Side-chain swaps in a minibinder against a bS18 acetyltransferase

The target is [ribosomal protein bS18]-alanine N-acetyltransferase from Bacillota: MSIREMKVDDLKRIVELEKDLFLSPWNEEDFIHELKENPMAGYYILEKENQIIGYIGLWFLGDQCQITTIATDRHFQGQGCASQLMEYALEKSEELHYQNVNLEVRVSNVKAIALYQKFGFKNVAVRKRYYSNGEDAYLMIKELEG

The starting design is a 94-residue minibinder: MEDIEEPIEEFYEELRENKLDLEEMRELTRKLASKLLKDYVEIIEEFSGEVYVAPYSSEKGKPFLEVIVLFDEDGKAKIAIIRYSTRPGEPEFR

Modelled complex:
């Protein structure tokens, strides 16, 4: 498995994964905006045997790195895909001297919350009715050792 | 997006170089908001030491700024988390 920058040519496959994995999937235009018009953004692909099996979106802003999305192909879950994407994000943030990595996650997403806790993220706030279906989000943060 | 980098860097320089209390963080956040947003209605909420400034608009796509501040046990700002949008239809983050 290897990680590379997301490109516009990837987006047909990425949108298919979005529709399979999320209640409120991003559309192609949302990703195009991130790739072409957002200088804070870094979007990365996890590949295995020329298949796109996951992705992660990052915003680098001031002292912080925000994870905007992380996703793995349903058929490849349980193979450490999300962990590899998370390790990449943390390593990149440390190399670039950011002070923390942070994210929002649905309070019902116990699997994702457990993954983030394994990587040292802590729940620091509740964002009430953050998601369009009215679900709350946890705001989670991992402070980086500089 | 060059217009946002310098104000945000200045914000974090102030945070790193000073031991700011809640009122000082509110002022720093207002300064940032005035540089990033043309119009806003200030909403400041405290949730266990959080500071939150967001524009309010009945129209979808208005820019917003949210600053969530974590304070240490002496009431000084330790970490600030910025959420920022300048375009309509920003997707939900995950």
């Amino acid at each position: 498995m290897s990680i590379r920058e997301m490109k516009v040519d990837d987006l047909k496959r990425i949108v298919e994964l979005e529709k399979d994995l999320f209640l409120s999937p991003w559309n192609e235009e949302d990703f195009i905006h991130e790739l072409k018009e957002n200088p804070m953004a870094g979007y990365y692909i996890l590949e295995k045997e020329n298949q796109i099996i996951g992705y992660i979106g990052l915003w680098f802003l001031g002292d912080q790195c925000q994870i905007t999305t992380i996703a793995t192909d349903r058929h490849f879950q349980g193979q450490g895909c999300a962990s590899q994407l998370m390790e990449y994000a943390l390593e990149k943030s440390e190399e670039l001297h950011y002070q923390n990595v942070n994210l929002e996650v649905r309070v019902s997403n116990v699997k994702a919350i457990a993954l983030y806790q394994k990587f040292g993220f802590k729940n620091v706030a509740v964002r009430k009715r953050y998601y369009s279906n009215g679900e709350d989000a946890y705001l989670m943060i991992k402070e980086l050792e500089g | 997006m060059e217009d946002i980098e310098e104000p945000i860097e200045e914000f974090y320089e102030e945070l790193r170089e000073n031991k700011l209390d809640l009122e000082e963080m509110r002022e720093l956040t207002r300064k940032l908001a005035s540089k990033l947003l043309k119009d806003y209605v200030e909403i400041i909420e405290e949730f266990s030491g959080e500071v939150y400034v967001a524009p309010y608009s009945s129209e979808k796509g208005k820019p917003f700024l949210e600053v969530i501040v974590l304070f240490d046990e002496d009431g000084k700002a330790k970490i600030a988390i910025i959420r920022y949008s300048t375009r309509p239809g920003e997707p939900e983050f995950r």

The binder's first helix lies against target residues Met40 and Leu61 to Asp63. Its third and fourth strands meet the target's strands around Glu104, Arg127, Leu139 and Ile141, and its C-terminal loop reaches in among the target's Phe22, Trp26 and Trp59. All the complexes here are modeled, and the binding outcomes are predictions drawn from them, with nothing measured. Each candidate is built on the best design so far, called the reference, and compared with it.

Were the binder to take on I4L/R83G, the predicted result would be a large loss of binding. Leu4 in the first helix still rests on the target's Met40. On the fourth strand, though, glycine gives up Arg83's salt bridge to target Glu104 and its hydrogen bond to target Asn102, which is the likelier cause.

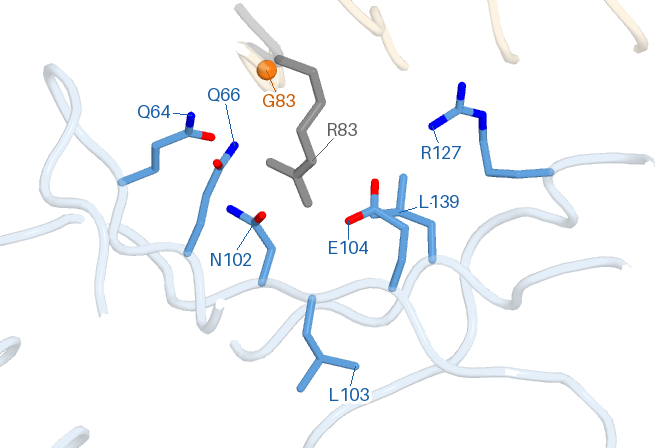
R83G, with the old side chain in gray, the new residue in orange and target residues including Gln66, Asn102 and Glu104 in blue. Only one of the repeated predictions is pictured each time, with dashes for its possible hydrogen bonds; the text follows the consensus of the predictions, so the two can differ.

For T29S/E50K, the model expects binding to hold about level. Neither binder position, 29 in the second helix or 50 in a loop, keeps steady contact with the target before or after, which may be why even a charge reversal is tolerated. The reference stays.

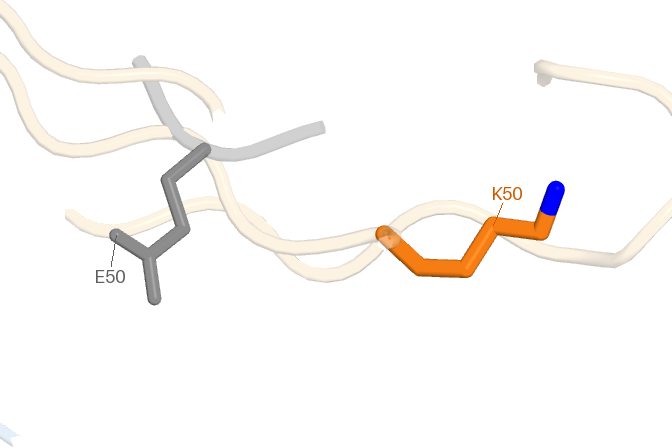
E50K, with the old binder laid onto the new pose and no target residue near enough to draw.

Carrying Y52E/R83G, the binder is predicted to interact far more weakly than the reference. It cannot be placed with confidence, so there are no new contacts to read. Tyr52, on its second strand, had no lasting target contact, so I suspect the loss of Arg83 again, though Glu52 could also disturb the fold.

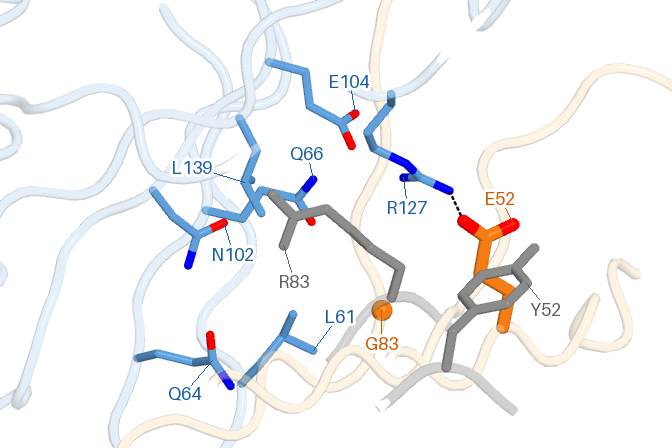
R83G and Y52E, with target residues including Asn102, Glu104 and Arg127.

Following E66K/I68V, the modeled complex is less stable. Both swaps sit on the binder's third strand. Glu66 paired with the target's Arg127, whereas lysine sets one positive charge beside another. Val68 still reaches target Leu139, so repulsion is the more visible explanation, but the smaller side chain may contribute.

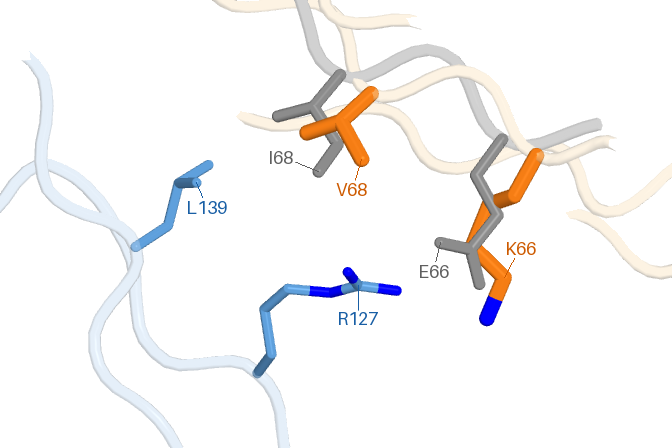
I68V and E66K, with target Arg127 and Leu139.

Following I68V/L70D, this binder is expected to bind more weakly. Val68 again stays against target Leu139, but farther along the strand, aspartate abandons the contact Leu70 made with target Val124. A short, charged side chain is plausibly a poor partner for that nonpolar spot.

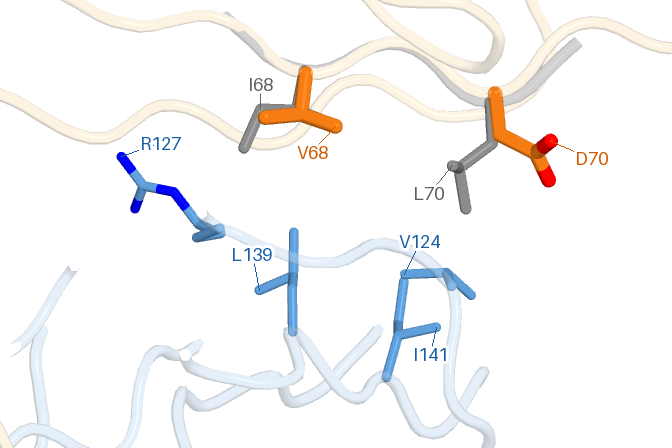
I68V and L70D, with target Val124, Arg127, Leu139 and Ile141.

R83T/F93N is worth a look, because it severely impairs predicted binding. The model finds no reliable placement, leaving only the old contacts to reason from. The binder loses both Arg83's charge and the Phe93 ring, which nestled among target Trp26, Trp59, Gln66 and Thr68. Their shares of the damage cannot be separated.

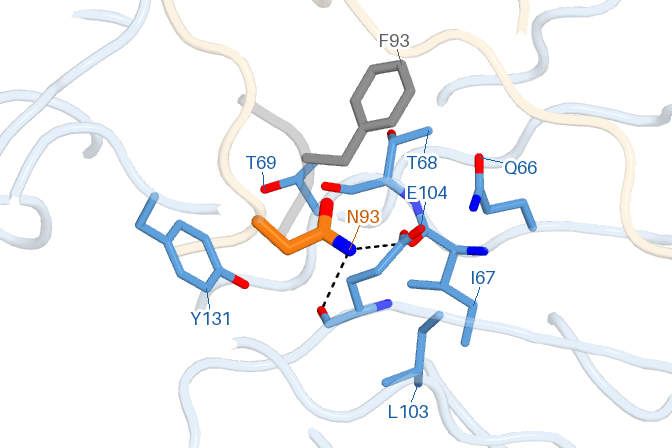
F93N, with target residues including Gln66, Thr68 and Tyr131.

If the binder took on I8L/R83L, the result would be a steep drop in computed binding. Leu8 in the first helix only grazes target Leu61, where isoleucine sat firmly. Leu83 merely brushes target Gln66, Glu104 and Arg127, suggesting that hydrophobic bulk cannot stand in for arginine's polar bonds.

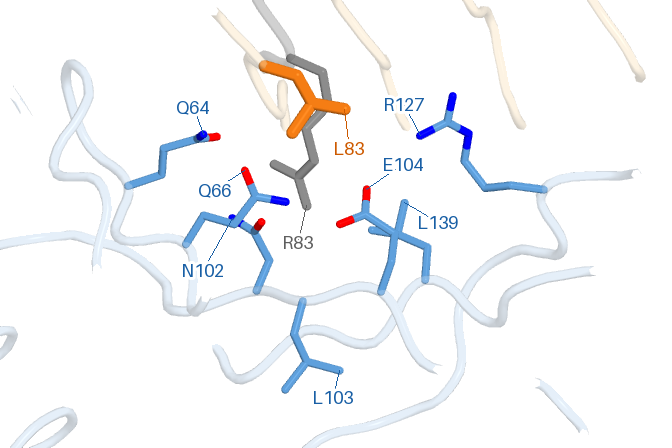
R83L, with target residues including Gln66, Glu104 and Arg127.

For E66R/F93L, the model expects binding to fall. Arg66 replaces the salt bridge to target Arg127 with a like-charge pairing, as lysine did. In the binder's terminal loop, Leu93 leaves phenylalanine's partners and settles against target Tyr116. Either change could be responsible.

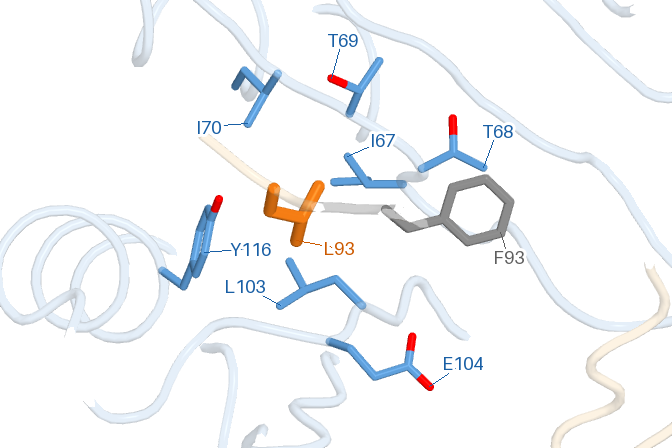
F93L, with the old binder laid onto the new pose and target residues including Thr68 and Tyr116.

Carrying R83K/E90F, the binder forms a predicted interaction that roughly matches the reference's. Lys83 keeps the salt bridge to target Glu104 and hydrogen bonds to target Tyr130 in place of Asn102. In the loop, Phe90 still lies on target Trp59 and removes a negative charge near target Glu34. Positive charge looks like the key property at 83, although a gain from one swap could hide a cost from the other. Neither is kept.

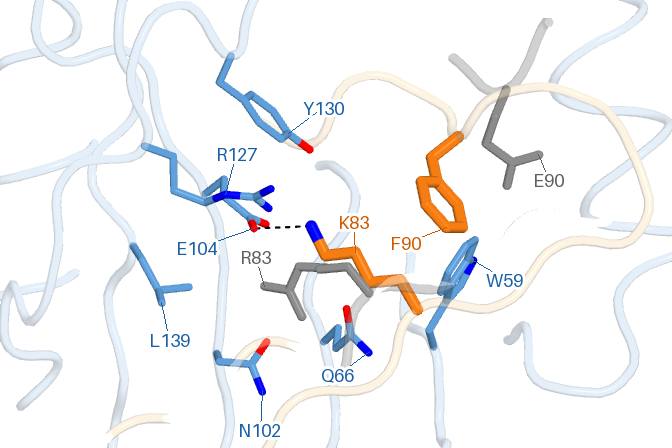
R83K and E90F, with target residues including Trp59, Glu104 and Tyr130.

Following K78N/P91I, the modeled complex is about equally stable. The binder's fourth strand loses the salt bridge from Lys78 to target Glu143, and loop residue 91 moves from target Trp26 and Asp30 to Trp59. The old contacts seem dispensable, or else the new packing offsets them. The reference is unchanged.

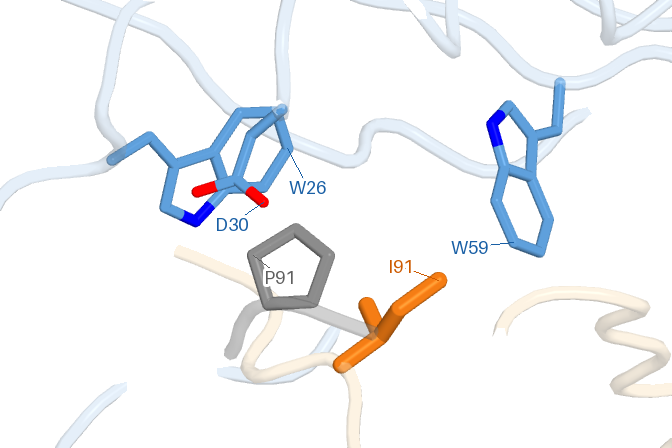
P91I, with target Trp26, Asp30 and Trp59.

Following Y12F/I68V, the binder is predicted to hold the target more weakly. The contacts don't explain it: Phe12 in the first helix keeps target Gly62 and Asp63 and adds Gln64, while Val68 keeps target Leu139. Every candidate with I68V has lost ground, but the swap is never tested alone.

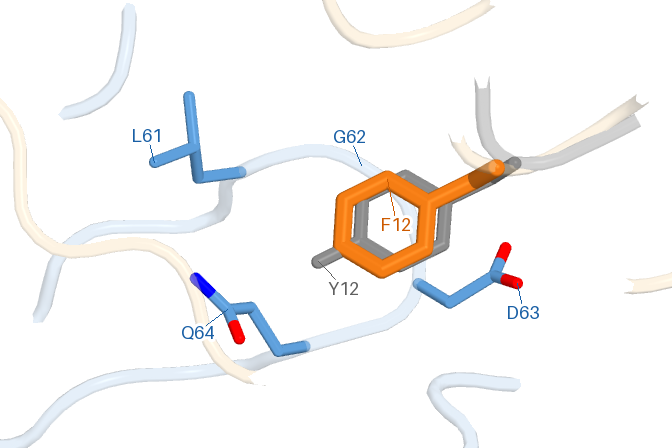
Y12F, with target Leu61, Gly62, Asp63 and Gln64.

Y12L/F93K is worth a look, because it improves predicted binding. Leu12 covers target Gly62 and Asp63 as tyrosine did. Lys93 lies along target Trp59 and Thr68 but lacks the ring's contacts with Trp26 and Gln66. Lysine's long stem can pack against an aromatic ring, and its charge may suit this rather acidic site, but no new salt bridge appears and the contacts leave the gain unexplained. Both swaps enter the reference.

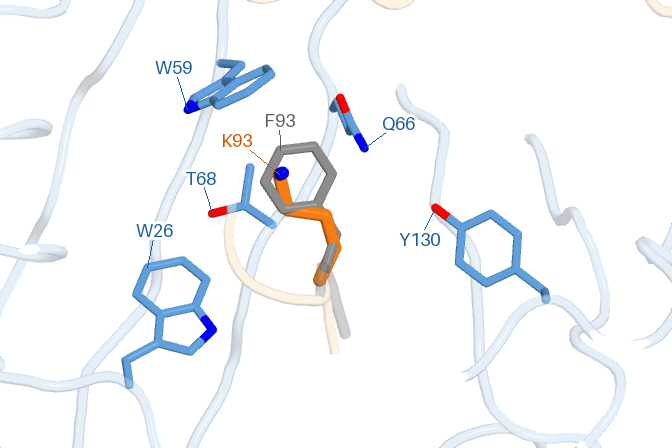
F93K, with target residues including Trp26, Trp59 and Thr68.

Were this new reference to take on E92L/K93R, the result would be essentially no change in predicted binding. Leu92 trades glutamate's salt bridge to target Arg106 and hydrogen bonds to target Ser132 for packing against target Trp26 and Asp30. Arg93 bonds to the backbone of target Tyr130 but approaches the positive target Arg127. Gains and losses in the loop apparently cancel, and the pair is set aside.

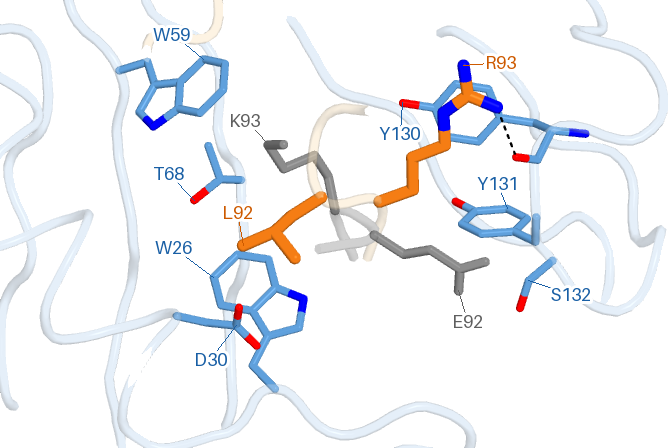
K93R and E92L, with target residues including Trp26, Asp30 and Tyr130.

For M1Q/R94E, the model expects binding to fall sharply. The binder's terminal Arg94 formed a salt bridge with target Glu18, lay against Phe22 and Trp26, and hydrogen bonded to Thr69 and the backbones of Ser24 and Thr68. Glutamate makes only glancing contact, and the binder's pose shifts. Since Gln1 still touches target Pro39, losing just Met40, the charge reversal is the probable cause.

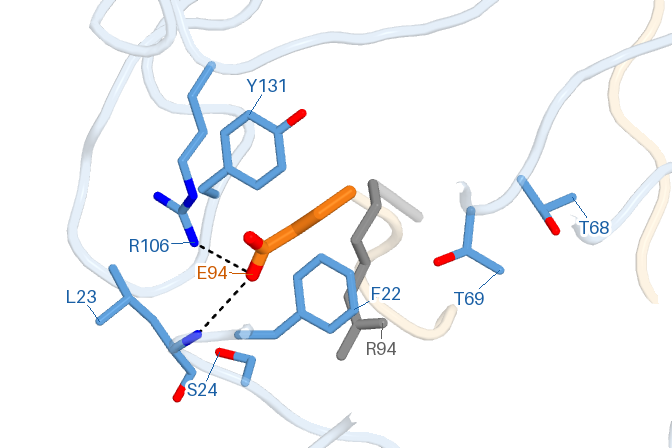
R94E, with target residues including Phe22, Ser24 and Arg106.

Carrying P7A/I79Q, the binder forms a stronger predicted interaction than the reference. On the fourth strand, Ile79 leaned on target Ile141 and Glu143, whereas glutamine hydrogen bonds to Glu143, arguably a better match for a carboxylate. Position 7 has no steady target contact either way, but removing proline may regularize the first helix, where binder Glu5 now bonds to the backbone of target Gly62. Some packing on target Leu139 is lost. The swaps share the credit and are both carried forward.

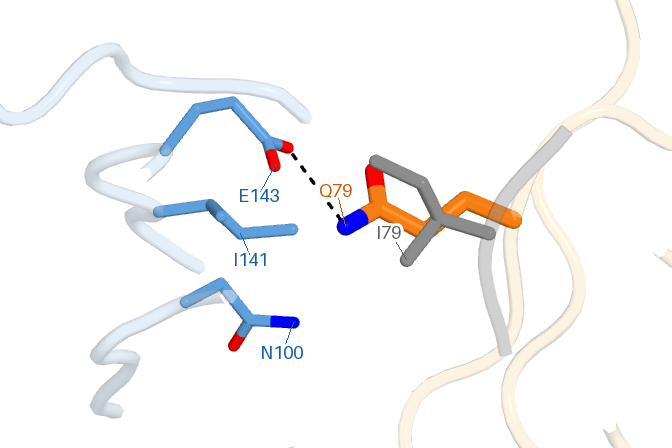
I79Q, with target Asn100, Ile141 and Glu143.

Following R83K/R87F, the computed complex is less stable. Lys83 again keeps target Glu104 and loses Asn102, this time along with Gln66. In the loop, Phe87 stays on target His33 but cannot reproduce arginine's salt bridge to target Asp30. Because R83K was tolerated earlier, I lean toward that bridge as the cause, though the partner swap and the reference both differ.

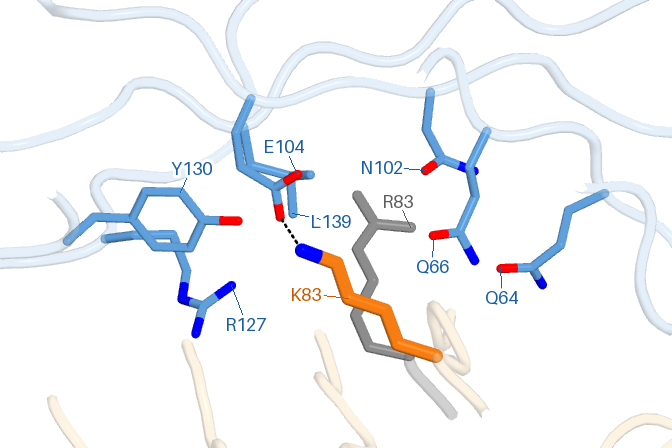
R83K, with target residues including Asn102, Glu104 and Tyr130.

Following S48D/I82V, this binder is expected to bind more weakly. Position 48 on the first strand makes no steady target contact with either residue. Ile82 on the fourth strand had a backbone hydrogen bond to target Gln64, while valine only skims Gln64 and Leu61, and binder Glu5 loses its bond to target Gly62. Valine has the same backbone, so the effect may come from how the strand sits.

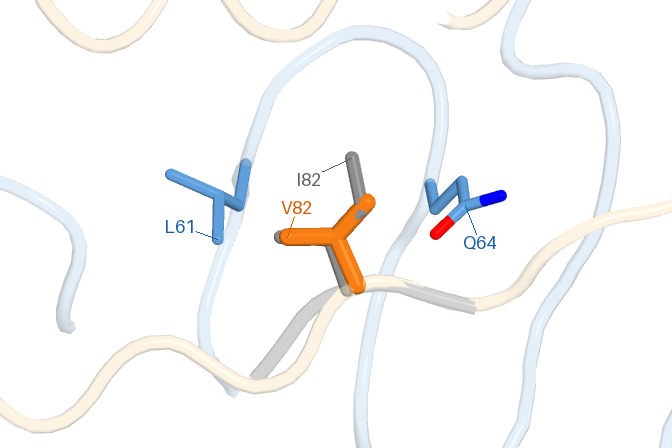
I82V, with target Leu61 and Gln64.

The best design overall carries P7A/Y12L/I79Q/F93K, has a confidently modeled interface and is predicted to bind better than the start: MEDIEEAIEEFLEELRENKLDLEEMRELTRKLASKLLKDYVEIIEEFSGEVYVAPYSSEKGKPFLEVIVLFDEDGKAKQAIIRYSTRPGEPEKR

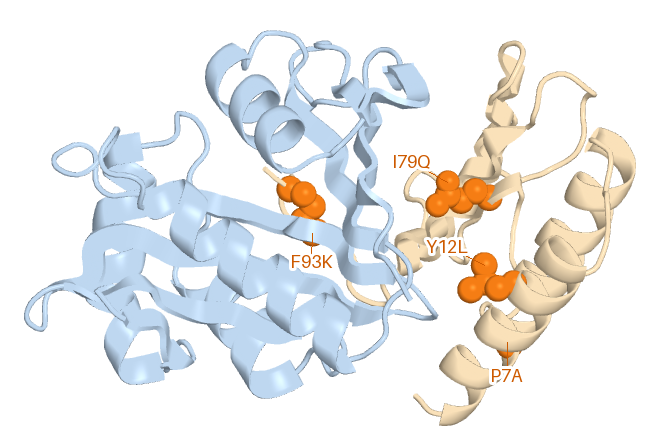
The final complex, with the target in pale blue, the binder in pale orange and the changed side chains as orange spheres.

Since the swaps all come in pairs, what this target wants at any single position is an inference. The predictions most clearly favor a long, positive side chain at binder position 83, facing target Glu104, and arginine at 94, reaching target Glu18 beside Phe22 and Trp26. They also favor keeping the binder's Glu66 opposite target Arg127, its Arg87 opposite target Asp30, and its hydrophobic Ile68, Leu70 and Ile82 on the strands. Binder Leu12 with Lys93, and Ala7 with Gln79, are favored as pairs, while positions 29, 50, 78 and 90 to 92 appear tolerant.

The predictions argue against an uncharged residue at binder position 83, a positive one at 66, an acid at 70 or 94, and trimming the isoleucines at 68 and 82 to valine.